# Substitutions in a minibinder against an I42 family protease inhibitor

The target was a protein of the protease inhibitor I42 family from Desulfovibrionaceae, possibly a single domain of it. Its site comprised neighbouring β-strands and their adjoining loops, which a 69-residue minibinder approached mainly through its first helix and second strand.

Target sequence: MLFCNGCGMFGLGGPGDVVEQLGYGDKSARVTLEPGETLRLVVRDPGDGGYVFSGTVFDPKVLDLIKVYDEDPETAMLGDFGARHFIFRALRGGETDVVIKIERPGQTPEEYQRQPVTVE

Starting binder: ELRAVMKFPRKLTDAQDLAAGEAAWAMLRPYMDPDALYNVELVFESKRDENGNPYYEVTLVAEEEPPPQ

Computed backbone of the complex, before any changes:
């Protein structure tokens, strides 16, 4: 990871191969990764109902969450409040769901999106 | 609740963000229960100190997820 990321000549993305899973789609199909691969999970902002992203539940023996960044909304599109990108590193063989939580401040978090992941 | 905070004098590059995220996990992992799921929040934020000087902060928070009902 360290040398690959710092070299700048290893092709696309960060260290290891990047597997993109766009949470915009119909359903979250199971994503299969090899150890060392990176998953970029794109999750649309829950909108203006007062909900905010509040956390992400997963098995940290299987995945690490190593970067989070936001994509700005397109200004002309009603209901487009952008998206949050979650970057995971696959660690070891196993399975975990990645559950994206949202909440209204001061209220119990609730499940917004669930992405099943297998590392083999 | 487990918490790792790292501060830097300026915004990190994308590659450095990834390395910081991995470093934050290394700080927390020895204290984690290997049999638990965790609710995790990772925040990268540009901030200013009390003198107005900019800095960049990376925070990883992990809390055991209660078992399902």
């Amino acid at each position: 990871m360290l040398f690959c990321n710092g070299c700048g000549m290893f092709g696309l993305g960060g260290p290891g191969d990047v597997v993109e899973q766009l949470g915009y789609g119909d359903k979250s199909a199971r994503v299969t990764l090899e150890p060392g691969e990176t998953l970029r999970l794109v999750v649309r902002d829950p909108g203006d109902g007062g909900y905010v992203f509040s956390g992400t539940v997963f098995d940290p023996k299987v995945l690490d969450l190593i970067k989070v960044y936001d994509e700005d909304p397109e200004t002309a599109m009603l209901g487009d409040f952008g998206a949050r990108h979650f970057i995971f590193r696959a660690l070891r063989g196993g399975e975990t769901d990645v559950v994206i939580k949202i909440e209204r401040p001061g209220q119990t978090p609730e499940e917004y999106q669930r992405q099943p992941v297998t590392v083999e | 609740e487990l918490r790792a905070v790292m501060k830097f004098p300026r915004k990190l590059t994308d590659a450095q963000d990834l390395a910081a995220g991995e470093a934050a996990w290394a700080m927390l992992r020895p204290y984690m229960d290997p049999d638990a799921l965790y609710n995790v929040e990772l925040v990268f934020e540009s901030k200013r100190d009390e003198n107005g000087n900019p800095y960049y902060e990376v925070t990883l928070v992990a809390e055991e997820e209660p078992p399902p009902q």

All structures were predicted and all effects computed at the interface; nothing was measured. Each trial was compared with the parent sequence, the best design up to that point.

## Trial 1: A36L and F44I

A36L with F44I left the binder a much weaker one in prediction. Its loop residue Ala36 had only grazed the target's Asp59 and Pro60, while Phe44, in the second strand, had rested against target Lys67. The variant could not be placed reliably, so neither substitution could be singled out.

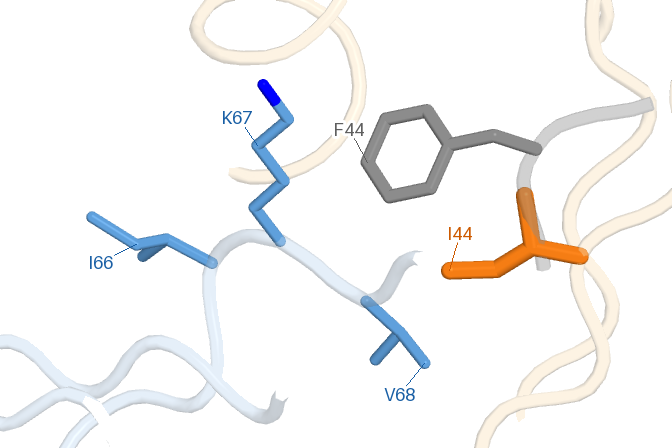
F44I overlaid on the parent's pose near Ile66, Lys67 and Val68, with the old side chain gray, the new one orange and target residues blue. Here and below, any dashes link polar atoms that lie close in one sampled model; the text goes by what most predictions agree on, which may be fewer bonds.

## Trial 2: L42A and E65D

Variant L42A/E65D, assessed against the target, showed a large loss in predicted affinity. Binder Leu42 had lain across target Leu65, Ile66, Lys67 and Val68; alanine reached only Leu65. In a binder loop, the shorter Asp65 still touched target Val57 but lost the salt bridge to Lys101. Either loss of reach could have been responsible.

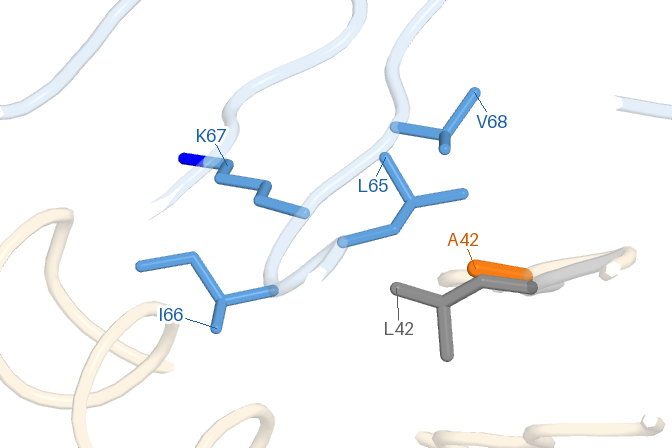
L42A beside target Leu65, Ile66, Lys67 and Val68.

## Trial 3: A19R

The predicted effect of A19R was stronger binding. Neither alanine nor arginine at this helix position made steady contact with the target, so the contacts did not explain the gain. A19R was carried forward into the parent sequence.

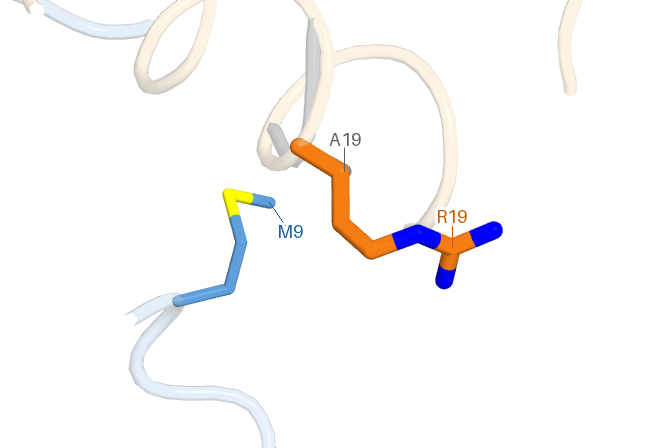
A19R near target Met9, with the old binder overlaid on the new pose.

## Trial 4: D17F and R29P

D17F with R29P gave a far weaker predicted binder. In the parent helix, Asp17 had formed a salt bridge with target Lys67, and Arg29 another with target Asp64. The variant had no dependable pose. Both charges were gone, and proline, lacking a backbone NH, may also have disturbed the helix.

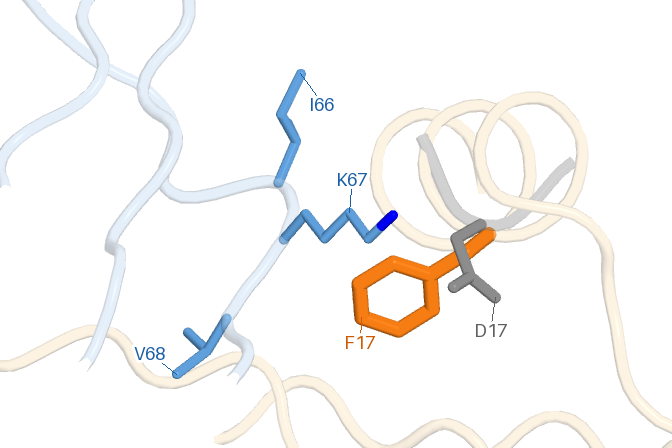
D17F superimposed on the parent's pose near target Ile66, Lys67 and Val68.

## Trial 5: Y38W

For variant Y38W, the calculation indicated a loss in affinity. Like tyrosine, tryptophan in the binder's second strand hydrogen-bonded backbone to backbone with target Phe58 and leaned on Pro60. However, binder Leu37 lost contact with Phe58, while binder Pro34 gained packing against target Lys61. The larger ring may have shifted the preceding loop unfavorably.

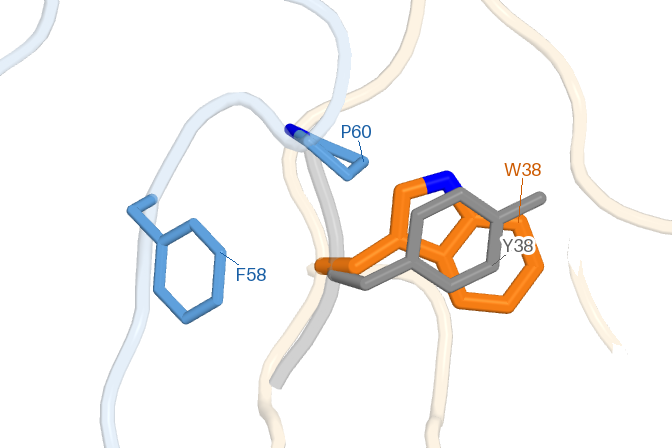
Y38W beside target Phe58 and Pro60.

## Trial 6: D17W and L42H

D17W with L42H was expected to weaken binding greatly. Binder Trp17 touched target Lys67 but could not replace the salt bridge, and binder Phe44 lost contact with the same lysine. His42 kept leucine's contacts and added a hydrogen bond to the backbone of target Ile66. That bond apparently did not compensate for the lost charge, the more polar side chain at 42, or both.

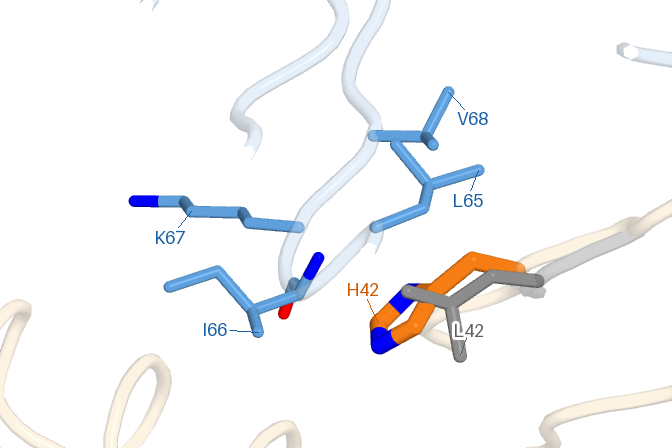
L42H against target Leu65, Ile66, Lys67 and Val68.

## Trial 7: W25V

W25V left the binder weaker in the model. From the helix, Trp25 had covered target Phe58, Pro60, Asp64 and Leu65 and hydrogen-bonded to the Leu65 backbone. Valine merely brushed Asp64 and Leu65, probably being too short to fill this largely nonpolar patch.

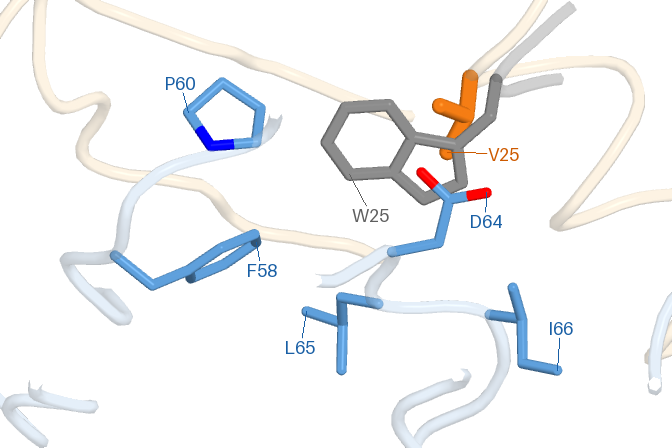
W25V among target Phe58, Pro60, Asp64, Leu65 and Ile66.

## Trial 8: E22L and L37I

Variant E22L/L37I suffered a steep fall in computed affinity. The helix residue Glu22 had touched target Met9 and Ile66 and paired with Arg89, while the binder's Leu37 had lain against target Val57, Phe58 and Asp59. No trustworthy pose emerged. Removal of the charge and altered branching at 37 were both plausible causes.

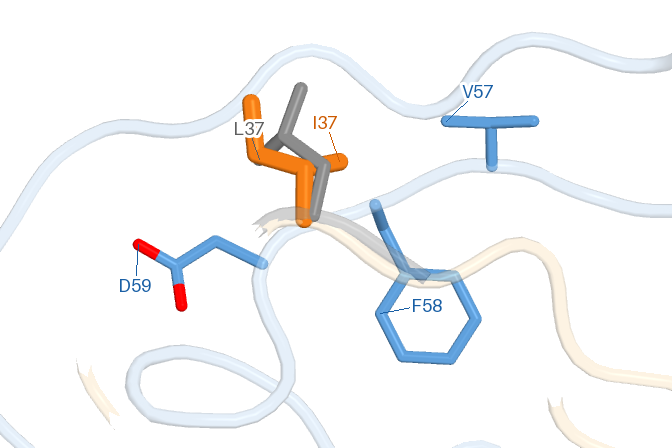
L37I overlaid on the parent's pose beside target Val57, Phe58 and Asp59.

## Trial 9: D17F

The computed effect of D17F alone was much weaker binding. Phenylalanine still lay against target Lys67, but the salt bridge disappeared. This isolated one substitution from trial 4 and suggested that the lysine needed a negative partner at binder position 17, with nonpolar contact a poor replacement.

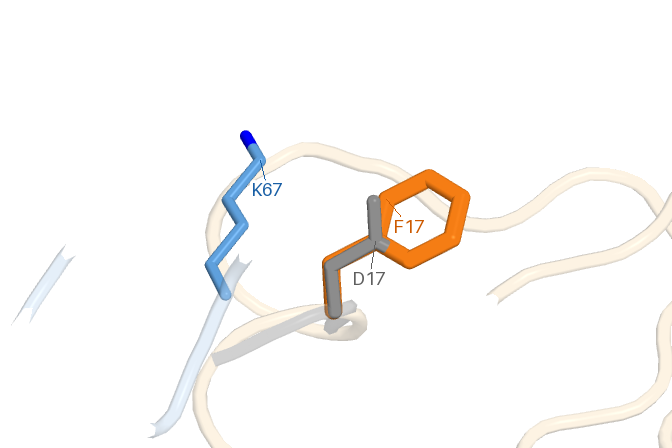
D17F next to target Lys67.

## Trial 10: D14W and E41Y

D14W with E41Y produced a far weaker binder by prediction. In the parent, helix residue Asp14 had also formed a salt bridge with target Lys67, and strand residue Glu41 had touched target Ser54. With both acids exchanged for bulky aromatics, the pose was uncertain and their effects could not be separated.

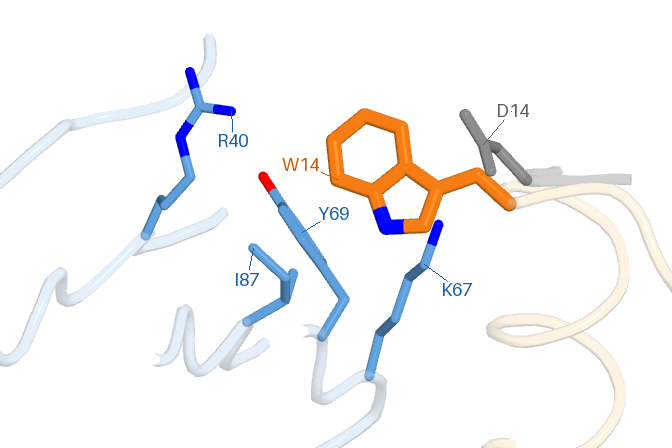
D14W superimposed on the parent's pose near target Arg40, Lys67, Tyr69 and Ile87.

## Trial 11: D14E and E22H

Variant D14E/E22H registered a loss in modelled affinity. Binder Glu14 retained the charge but scarcely met target Lys67. His22 stayed against target Ile66, no longer touched Met9, and engaged Arg89 through packing and a hydrogen bond in place of the salt bridge. Losing either ion pair could have accounted for the decline.

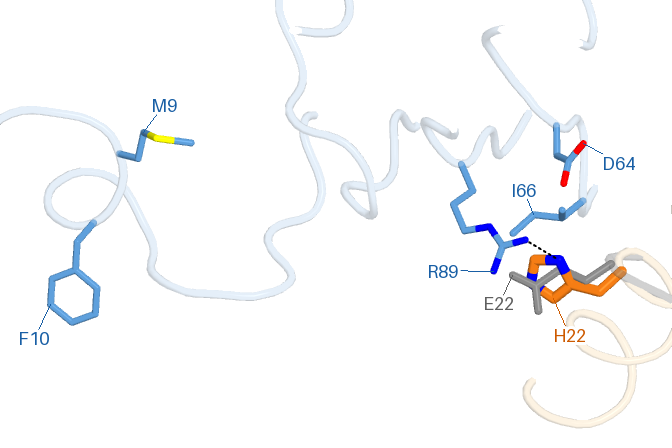
E22H with target Met9, Ile66 and Arg89 among its neighbours.

## Trial 12: A23S and N39Q

A23S with N39Q was predicted to make binding much weaker. Binder position 23 made no steady target contact with either residue. In the strand, Asn39 had hydrogen-bonded to the backbone of target Thr56; the longer glutamine bonded to that of Ser54 instead, touching Gly55 as well as Val57.

Binder Val40 gained a backbone hydrogen bond to Thr56, but Leu37 lost its contacts with target Val57, Phe58 and Asp59. This rearrangement suggested a role for N39Q, although it was not tested alone.

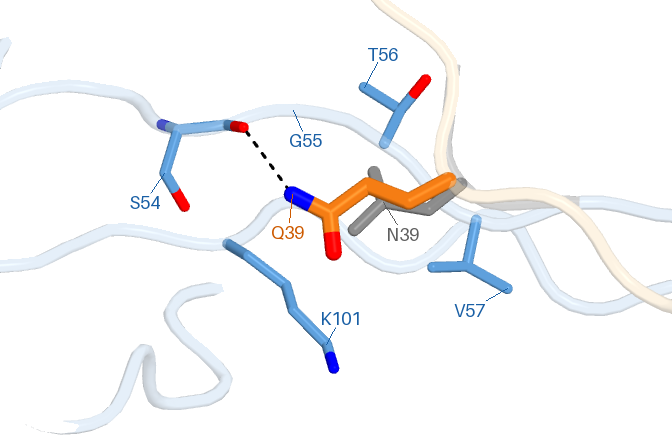
N39Q beside target Ser54, Gly55, Thr56, Val57 and Lys101.

## Trial 13: L37P and E41N

L37P with E41N left a weaker predicted binder. Proline only skimmed the target stretch from Val57 to Pro60, where leucine had fitted closely against Val57, Phe58 and Asp59. Binder Asn41 likewise had only slight contact with target Ser54 and Gly55. Looser packing at either position offered a reasonable explanation.

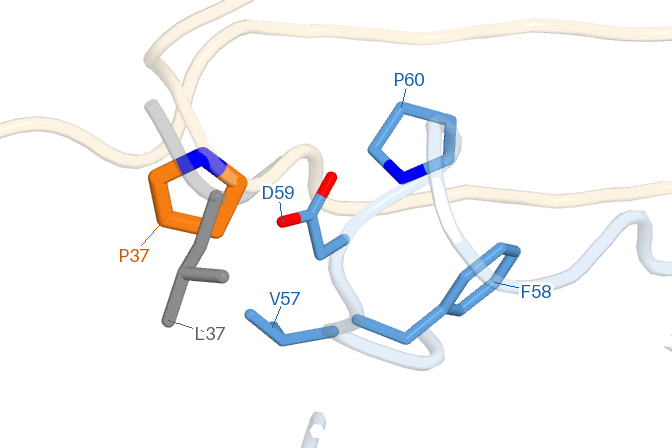
L37P along target Val57, Phe58, Asp59 and Pro60.

## Trial 14: D17P and R29E

Variant D17P/R29E showed a large drop in computed affinity and could not be positioned with confidence. Proline removed a partner of target Lys67 and may have strained the binder helix. Glutamate at 29 would be expected to repel target Asp64, which arginine had attracted.

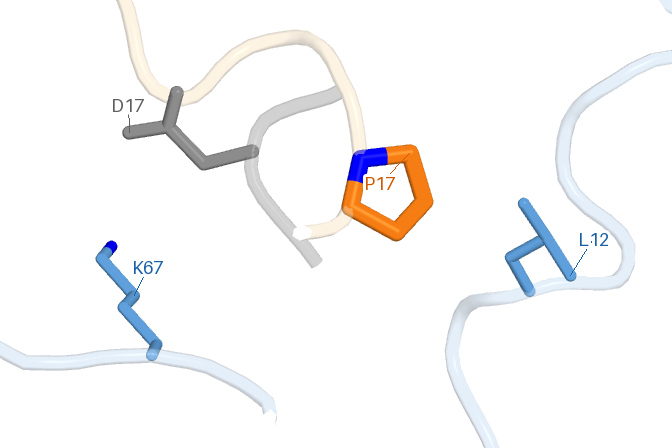
D17P near target Leu12 and Lys67.

## Trial 15: A23L and V40T

The predicted effect of A23L with V40T was far weaker binding. Binder Ala23 had no steady target contact, whereas Val40 had paired its backbone with target Thr56 and its side chain with Phe58. Threonine's hydroxyl might have suited that aromatic neighbour poorly, but without a reliable pose, an indirect effect of Leu23 was also possible.

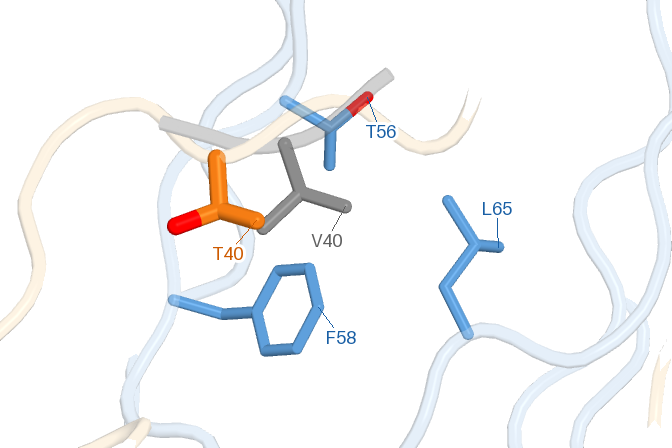
V40T overlaid on the parent's pose near target Thr56, Phe58 and Leu65.

## Trial 16: D17E and W25M

D17E with W25M yielded a stronger binder in prediction. Glu17 preserved both the packing and the salt bridge with target Lys67. Met25 retained target Phe58 and Asp64 but gave up Pro60 and Leu65, including the hydrogen bond, while binder Val40 gained contact with Leu65.

Methionine, longer than valine and more flexible than tryptophan, may have let the surfaces settle together, although the gain could equally have come from Glu17. Both substitutions joined A19R in the parent sequence.

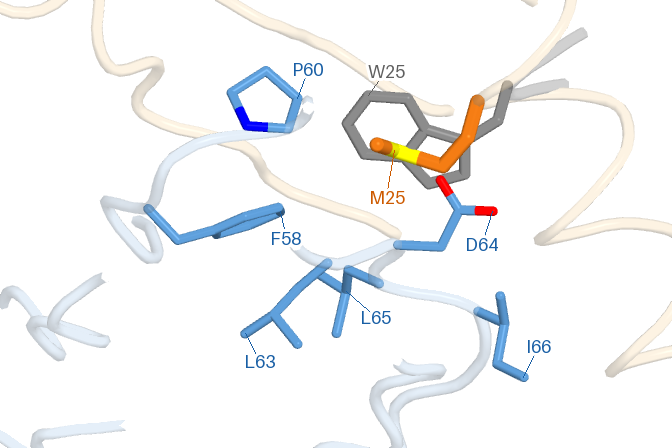
W25M among target Phe58, Pro60, Asp64 and Leu65.

## Trial 17: M25F and E65D

Variant M25F/E65D incurred a large loss in predicted affinity. Phe25 kept methionine's contacts and added target Leu65. Binder Asp65 still touched target Val57 but, as in trial 2, failed to form the Lys101 salt bridge. The recurrence cast suspicion on E65D without excluding a poor fit of the rigid ring at 25.

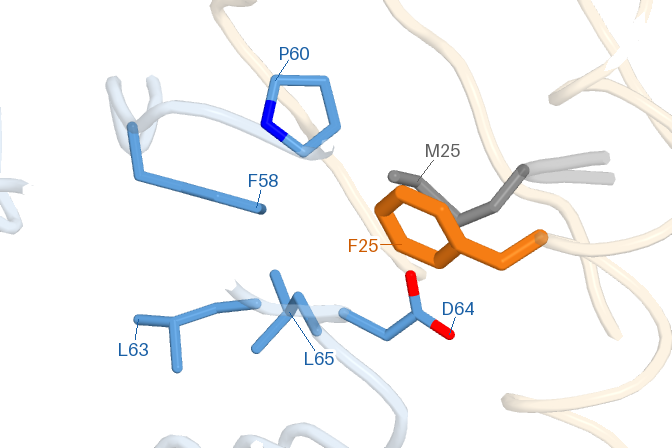
M25F beside target Phe58, Pro60, Asp64 and Leu65.

## Trial 18: A15E

A15E was expected to make binding neither stronger nor weaker. Alanine at this helix position had no steady target contact, and glutamate only grazed target Phe10, consistent with a peripheral location. The parent sequence was retained.

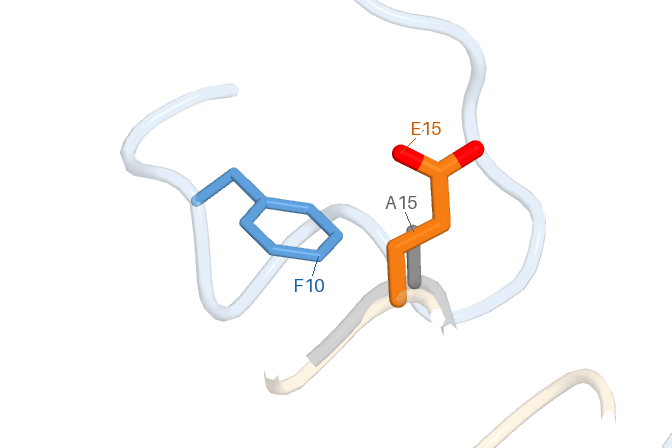
A15E near target Phe10.

## What the predictions favored

The best design came from trial 16 and carried D17E, A19R and W25M. It was predicted to bind far better than the starting design, with a confidently modelled interface.

Final binder: ELRAVMKFPRKLTDAQELRAGEAAMAMLRPYMDPDALYNVELVFESKRDENGNPYYEVTLVAEEEPPPQ

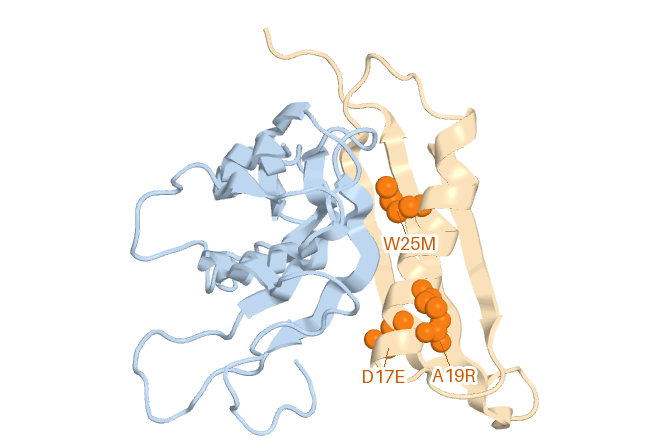
The final complex, with the target pale blue, the binder pale orange and side chains differing from the start as orange spheres.

The predictions favored a binder strand paired with the target's sheet, with Tyr38 and Val40 bonding to the backbones of target Phe58 and Thr56, and Asn39 also engaging Thr56. Nonpolar side chains surrounded this pairing: binder Leu37, Val40 and Met25 met target Phe58, while Leu18, Leu42 and Phe44 together covered target Leu65 through Val68. Position 25 appeared to need enough length to reach Phe58, but not necessarily a ring.

Around this core, the models favored complementary charges: binder Asp14 and an acid at 17 for target Lys67, Glu22 for target Arg89, Arg29 for target Asp64, and Glu65 for target Lys101. Arginine at binder position 19 helped for reasons the contacts did not reveal.

The clearest substitutions to avoid were phenylalanine at binder position 17, valine at 25 and tryptophan at 38. Paired substitutions also argued, less directly, against helix prolines, lost or reversed charges, a small or polar residue at 42, and changes in length at 14, 39 or 65, where even chemically similar side chains missed their original partners.